The starting design was a 68-residue minibinder, two helices joined by a loop, for which modelling found no reliable placement on its target, an integrase core domain protein from Clostridium. All structures and mutational effects described here came from computation, and none was measured experimentally.

Target sequence: MRISHTTIYRWLHKERFAQSASIHLRHEGRQHGERRGKLLGIRTLKQRGREIWRRERIGDWELDTIISSSKQSQAGILTMCDRKSRFCILVLLERCHSQSHVFRVLSSVVSSFPCHSFTADQGTEFRCYAKVENELGLPMYFCSPSSPWQKGSVENLNGLVREFFPKGTNFVDVSPKQVAHAMFLLNNRPRKCLNWLTPAEAIAAASF

Starting binder: MEDVIFESDEEYWDLLEELFDAILDEAEAKYGRLGDIDPETHEMVISQSEARAEEEAAPYIASWRRQQ

Structure prediction before any mutation:
Amino acid sequence: MRISHTTIYRWLHKERFAQSASIHLRHEGRQHGERRGKLLGIRTLKQRGREIWRRERIGDWELDTIISSSKQSQAGILTMCDRKSRFCILVLLERCHSQSHVFRVLSSVVSSFPCHSFTADQGTEFRCYAKVENELGLPMYFCSPSSPWQKGSVENLNGLVREFFPKGTNFVDVSPKQVAHAMFLLNNRPRKCLNWLTPAEAIAAASF
Amino acid sequence: MEDVIFESDEEYWDLLEELFDAILDEAEAKYGRLGDIDPETHEMVISQSEARAEEEAAPYIASWRRQQ
């Protein structure tokens, strides 16, 4: 599974796709089945294969959200981190708890990057797991709430993102360009865990 | 092999991952490759290995928490 240098460059310099995926979606007419199917059959980290635990490949993404500090704003950032390369995708969300917005972002990432699995906490925004599995054909694993090391890459990423958007930030005041700039800087920051490669270099090297 | 000072949460979590991986090596020696065994045994092995890794990391947790 390969990622072209052009695809990586596009994500680093112009995050138009990730920004567009935060558009508002209407979900009228789906209450017949969607509500009943979203709470059963979750995959836990106990089912996650060793290749994912060992960070052996590109395409095992950890997911989380960063929310506005004011409970009056639903805006936030969907954060995604590839376990092997630490490459990040940051998407500004108008409604960070919206399952349909999250699903649309994941659908778009699958079309642009290698994807084998997703790992998330049991937040309401990730209850689209049945749709991810049925329509995208990819497993979504859910971690224990008390064990952040099980998705340590995105936990670390969220800490780094807070350097750009400190606690107290209301994400309705944050522009897509600010998010894209933060993403560019983070993906071009040399990381000790990558032997001082950047995440952009690490994901490109694994693609060749 | 004593007190470890962590520069970041990431370093502590890296320790946990290293412990977990070593424990899984022991488990695979006993049960075979995790991808080749039944799902219930796989889940048991992961669950026990998670608990053991966290237990083996516990002596270092005070150092990690001081950095919060």

## Mutant 1: D14N

D14N, in the binder's first helix, left predicted affinity essentially unchanged. The mutation removed a negative charge while preserving side-chain size, but neither version settled into a definite pose, so no contact could be assigned. The starting design remained the current lead.

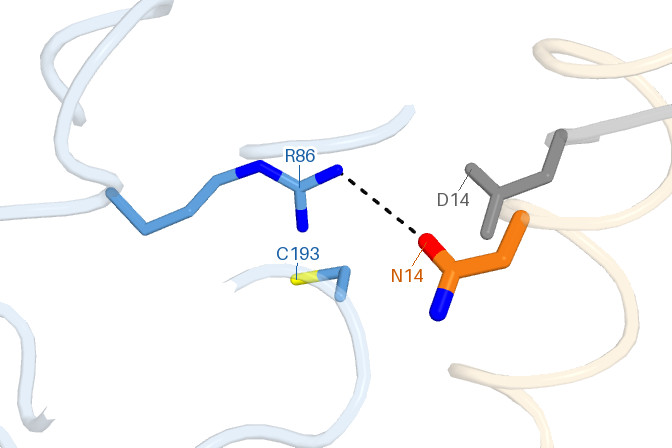
D14N near target Arg86 and Cys193, with the old side chain in gray, the new one in orange and target residues in blue. Here and below, any dashes link polar atoms that lie close in one sampled model; a bond that most other predictions lack is treated as absent in the text.

## Mutant 2: W13I/I46E

The modelled interaction got weaker with W13I/I46E. The first helix lost a large aromatic ring, and the second exchanged a hydrophobic side chain for a charged one. Loss of nonpolar surface was a plausible cause, although there was no dependable pose and neither mutation was tested alone.

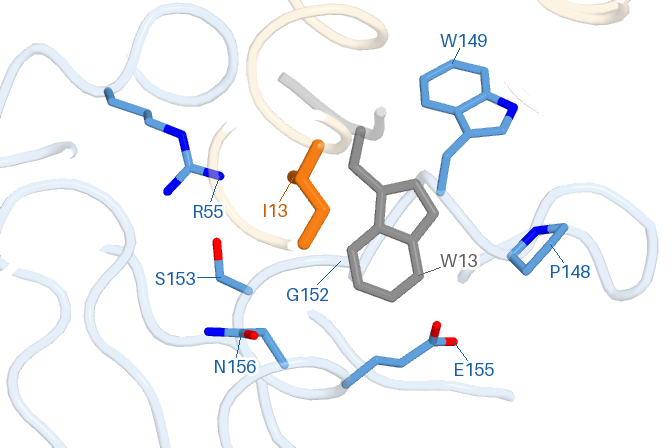
W13I among target residues including Pro148, Trp149, Glu155 and Asn156.

## Mutant 3: S47W

Predicted affinity fell when S47W replaced a small polar side chain in the second helix with a bulky indole. The binder's placement remained uncertain, leaving the loss without a structural explanation.

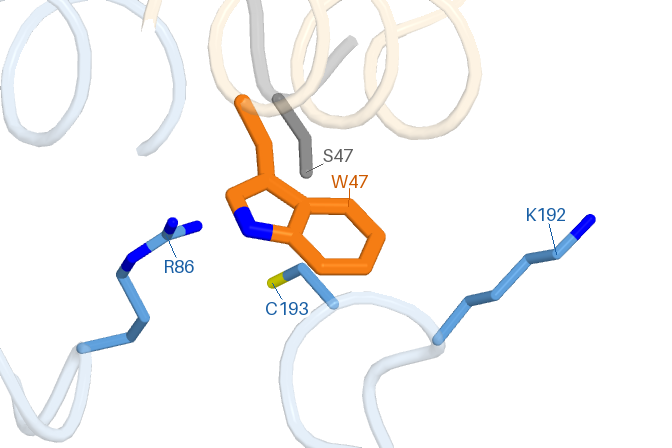
S47W with target Arg86, Lys192 and Cys193, the old binder superimposed on the new pose.

## Mutant 4: L16V

L16V made no appreciable difference to the modelled interaction. Shortening this hydrophobic side chain in the first helix produced no well-defined complex, and the leucine was retained.

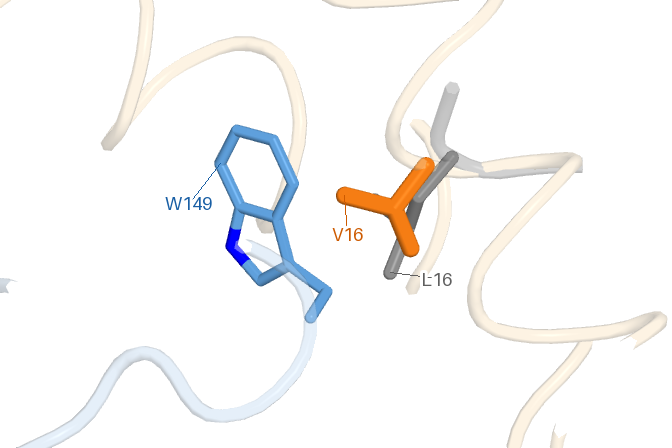
L16V beside target Trp149.

## Mutant 5: E50M

With E50M, in the second helix, predicted affinity rose. The binder now adopted a well-defined pose, in which its Met50 lay against target Trp53 and Trp149. A flexible, nonpolar methionine probably suited these aromatic surfaces better than glutamate, whose charge is costly to withdraw from water. This mutant became the current lead.

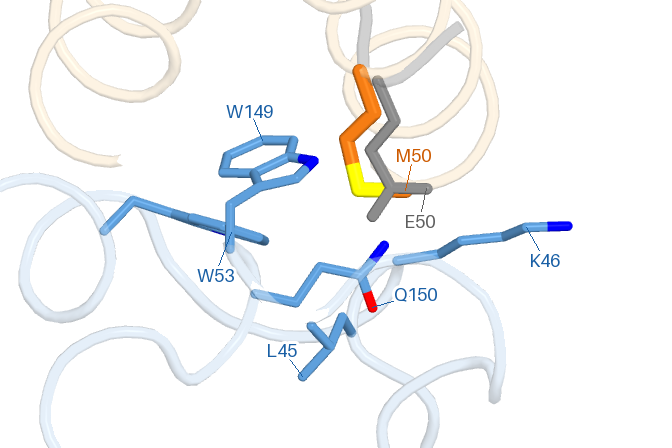
E50M with target Leu45, Lys46, Trp53, Trp149 and Gln150.

## Mutant 6: E17I/L34R

E17I/L34R made the modelled interaction much weaker. In the current lead, Glu17 of the first helix formed salt bridges with target Arg55 and Arg83 and rested against target Trp149, while Leu34 in the binder's loop grazed target Arg50. The mutant had no reliable pose. Isoleucine could not supply the salt bridges, and the new arginine may have been repelled by target Arg50, so either mutation could have been responsible.

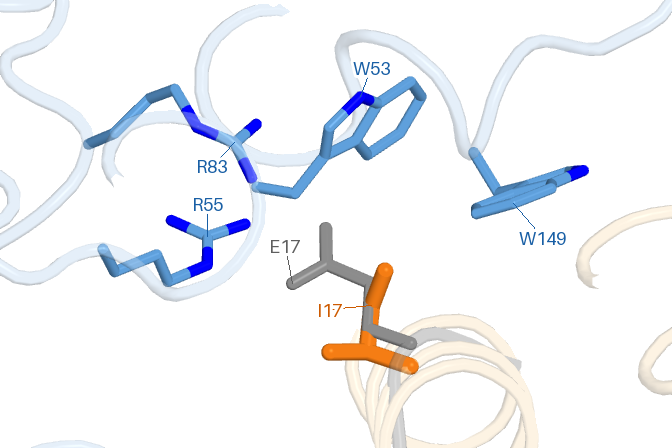
E17I overlaid on the earlier pose, with target Trp53, Arg55, Arg83 and Trp149.

## Mutant 7: D14N

Made again, now alongside binder Met50, D14N left predicted affinity about level. Binder Asp14 had formed a salt bridge with target Arg86, which the neutral asparagine scarcely reached. The bridges from binder Glu10 to target Arg191 and from binder Glu17 to target Arg83 also disappeared. The contacts did not explain why these losses cost so little, and the mutation was not kept.

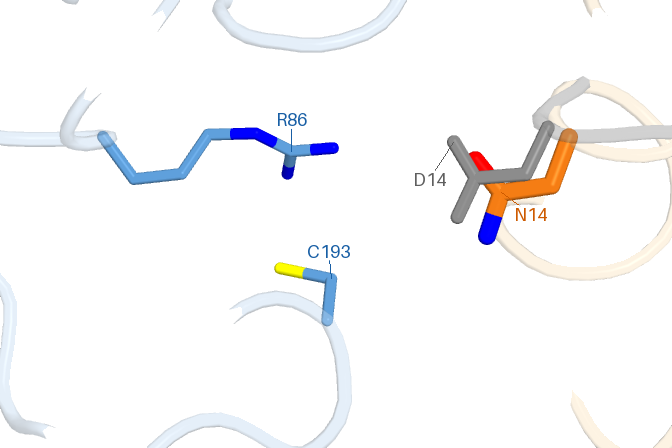
D14N beside target Arg86 and Cys193.

## Mutant 8: D21W/L24Y

Predicted affinity fell sharply with D21W/L24Y, both in the first helix. Binder Asp21 had paired with target Arg50 and Arg54 and made a backbone hydrogen bond to Arg50, against which binder Leu24 also lay. With the aromatic replacements, the binder could no longer be placed with confidence. Lost charge pairing, crowding or both may have been the cause.

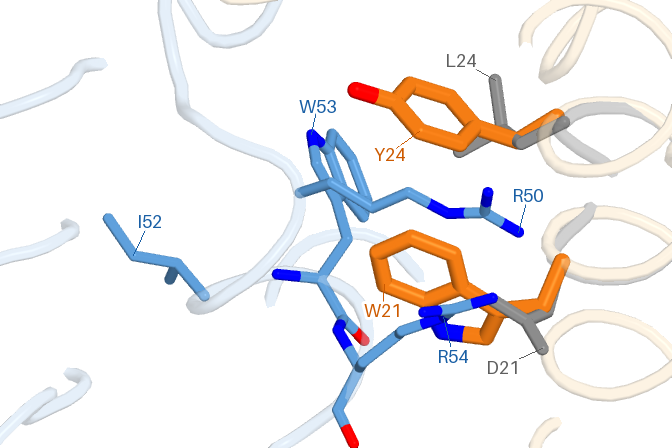
D21W/L24Y overlaid on the earlier pose, with target Arg50, Ile52, Trp53 and Arg54.

## Mutant 9: E17D/R65E

The modelled interaction got stronger with E17D/R65E. The binder's shorter Asp17 kept the salt bridge to target Arg55, paired with Arg86 in place of Arg83, and no longer touched Trp149. Further along the helix, target Arg54 gained a backbone hydrogen bond with binder Asp21, packing with Leu24 and a salt bridge with Glu28. In exchange, binder Glu10 lost its links to target Arg86 and Asn156, and binder Glu11 its bridge to target Lys192.

Position 65, in the binder's second helix, made no persistent contact before or after, although reversing its charge may have suited so basic a site. The contributions could not be separated, and both mutations were carried forward.

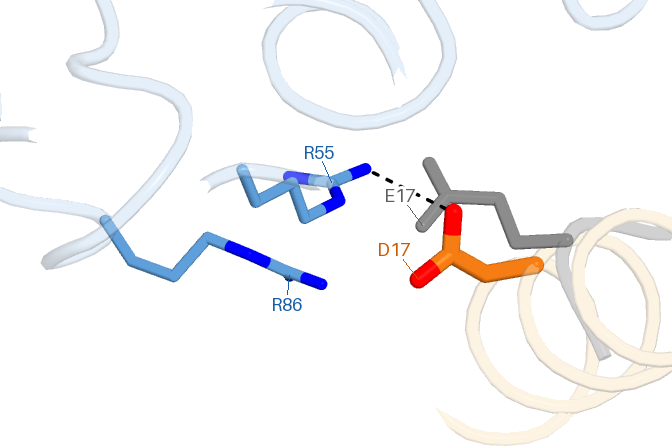
E17D with target Arg55 and Arg86, the old binder superimposed on the new pose.

## Mutant 10: L24I/L34Y

L24I/L34Y brought a large fall in predicted affinity. Binder Leu24 had rested on target Arg54, whereas isoleucine met target Trp53; in the loop, tyrosine kept leucine's contact with target Arg50. Binder His42 lost contact with target Gly49, as did binder Ala53 and Ala57 with target Trp149. New contacts from binder Met50 and Glu54 did not compensate, suggesting that the altered shapes disturbed the overall fit.

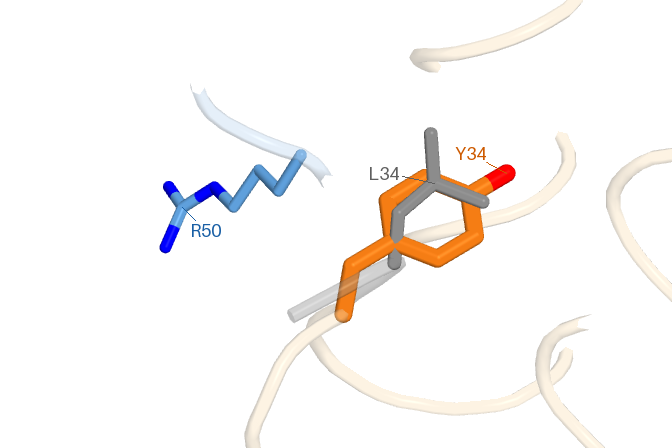
L34Y beside target Arg50.

## Mutant 11: D21E/E54M

D21E/E54M weakened the modelled interaction. Binder Glu21 preserved the salt bridge to target Arg54 but not the backbone hydrogen bond. In the second helix, Met54 touched target Pro148 as well as Trp149, the glutamate's former partner. Binder Met50 gained contact with target Trp53 and Trp149, while binder Ala53 and Ala57 parted from Trp149. The added nonpolar contact apparently failed to offset the losses.

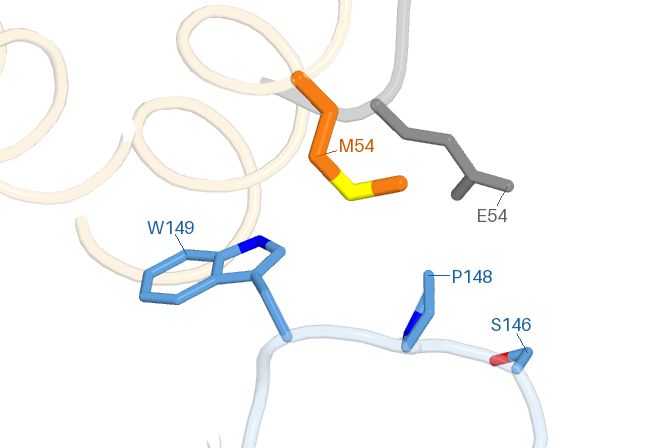
E54M with target Ser146, Pro148 and Trp149.

## Mutant 12: P39E

Predicted affinity fell steeply with P39E. Neither side chain made lasting contact with the target, so direct interactions offered no explanation. Proline restricts the backbone and, early in the second helix, may have helped to set that helix's orientation. Consistent with a shift, target Trp149 lost contact with binder Ala57 and gained packing from binder Met50 and a hydrogen bond from binder Glu54.

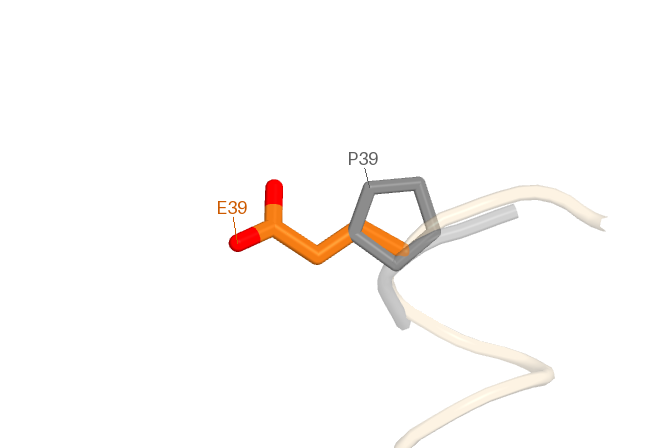
P39E, with no target residue near enough to be shown.

## Mutant 13: R33E

The loop mutation R33E gave a weaker modelled interaction. Binder Arg33 had lain against target Arg50 despite their like charges, and glutamate made only glancing contact, with no salt bridge. Binder Ala57 also lost contact with target Trp149. Arginines can stack on one another, and that packing may have been worth more than an opposite charge poorly placed to pair.

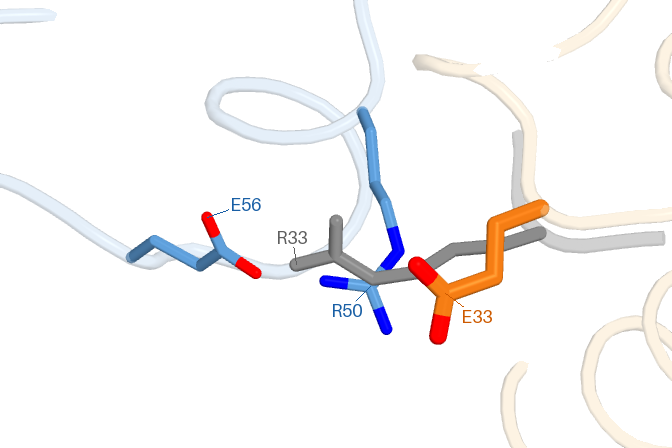
R33E with target Arg50 and Glu56.

## Mutant 14: A53F

Predicted affinity rose greatly with A53F, in the second helix. Alanine had already touched target Trp149, and phenylalanine probably offered that indole a much broader surface. Binder Trp13 also came against Trp149, while binder Leu16 and Phe20 left it. Elsewhere, binder Glu10 met target Leu160, binder Met50 met target Trp53, and binder Asp21 lost its backbone hydrogen bond to target Arg54. This mutant became the current lead.

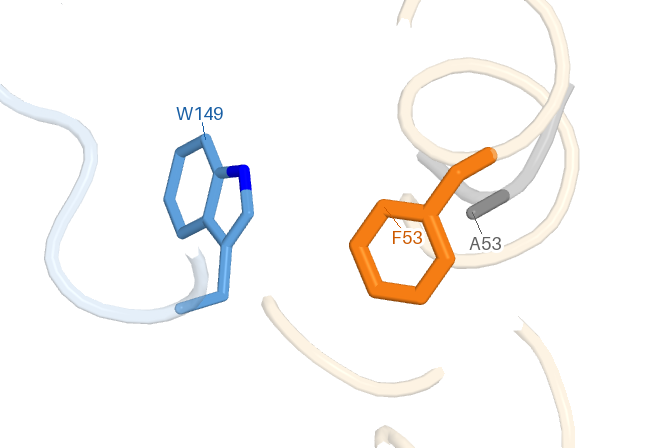
A53F beside target Trp149.

## Mutant 15: D25E

The modelled interaction held steady with D25E. Asp25, in the binder's first helix, had formed a salt bridge with target Arg54, which the longer glutamate only brushed. Binder Asp21 and Leu24 also lost their hold on that arginine. New packing of binder Phe20 and Met50 against target Trp149 may have compensated, but the mutation was not adopted.

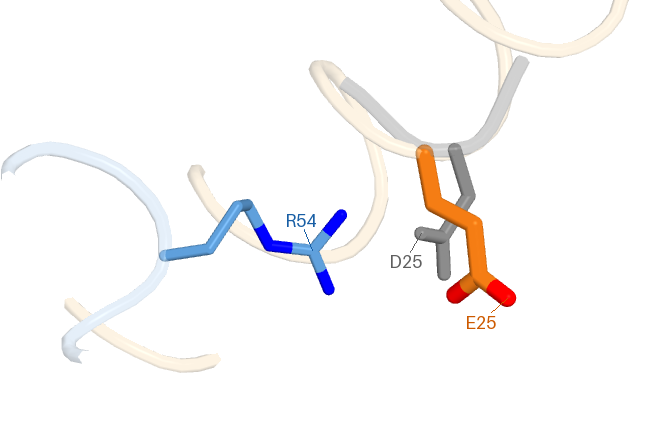
D25E beside target Arg54.

## Mutant 16: L24Q

L24Q caused a marked fall in predicted affinity. Binder Leu24 had leaned on target Arg54, and with glutamine the complex lost its defined pose. Arginine has a hydrocarbon stem beneath its charged tip, and leucine probably complemented it better than a polar amide did.

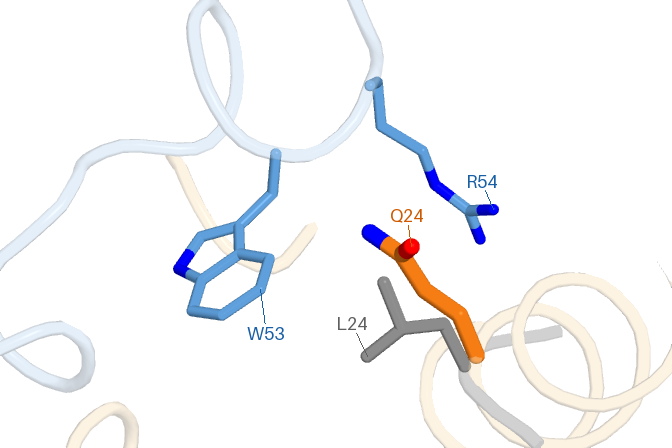
L24Q overlaid on the earlier pose, with target Trp53 and Arg54.

## The final design

The best design was mutant 14, which carried E17D/E50M/A53F/R65E. It had a confidently modelled interface and far higher predicted affinity than the start.

Final binder: MEDVIFESDEEYWDLLDELFDAILDEAEAKYGRLGDIDPETHEMVISQSMARFEEEAAPYIASWERQQ

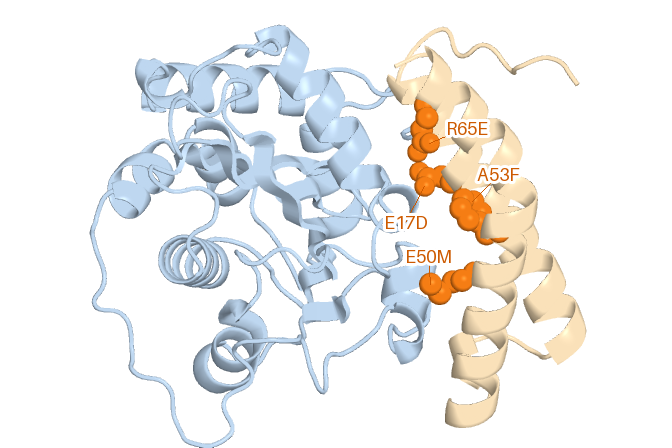
The final complex, with the target in pale blue, the binder in pale orange and side chains that differ from the start as orange spheres.

The predictions favored large nonpolar side chains around the target's Trp53 and Trp149. The clearest evidence came from binder Met50, finally lodged against target Leu45, Trp53 and Gln150, and binder Phe53, against Trp149. Binder Trp13, Glu54 and Ile61 also bordered Trp149, while binder Phe20 and Ile46 met Trp53.

Beside this patch, the favored design presented acidic side chains along its first helix to the target's arginines: Glu10 to Arg189 and Arg191, Asp17 to Arg55 and Arg86, Asp21 and Asp25 to Arg54, and Glu28 to Arg50 and Arg54. Not every salt bridge was essential, since D14N and D25E were tolerated.

The predictions also favored keeping binder Leu24, Arg33 and Pro39. Mutants with hydrophobic residues at binder positions 17 or 21, or with replacements for Trp13, Leu34 or Ile46, fared worse, although each carried a second mutation. Adding negative charge indiscriminately was disfavored as well: on this basic surface, the models preferred acids placed to pair with arginines, with the neighboring packing left intact.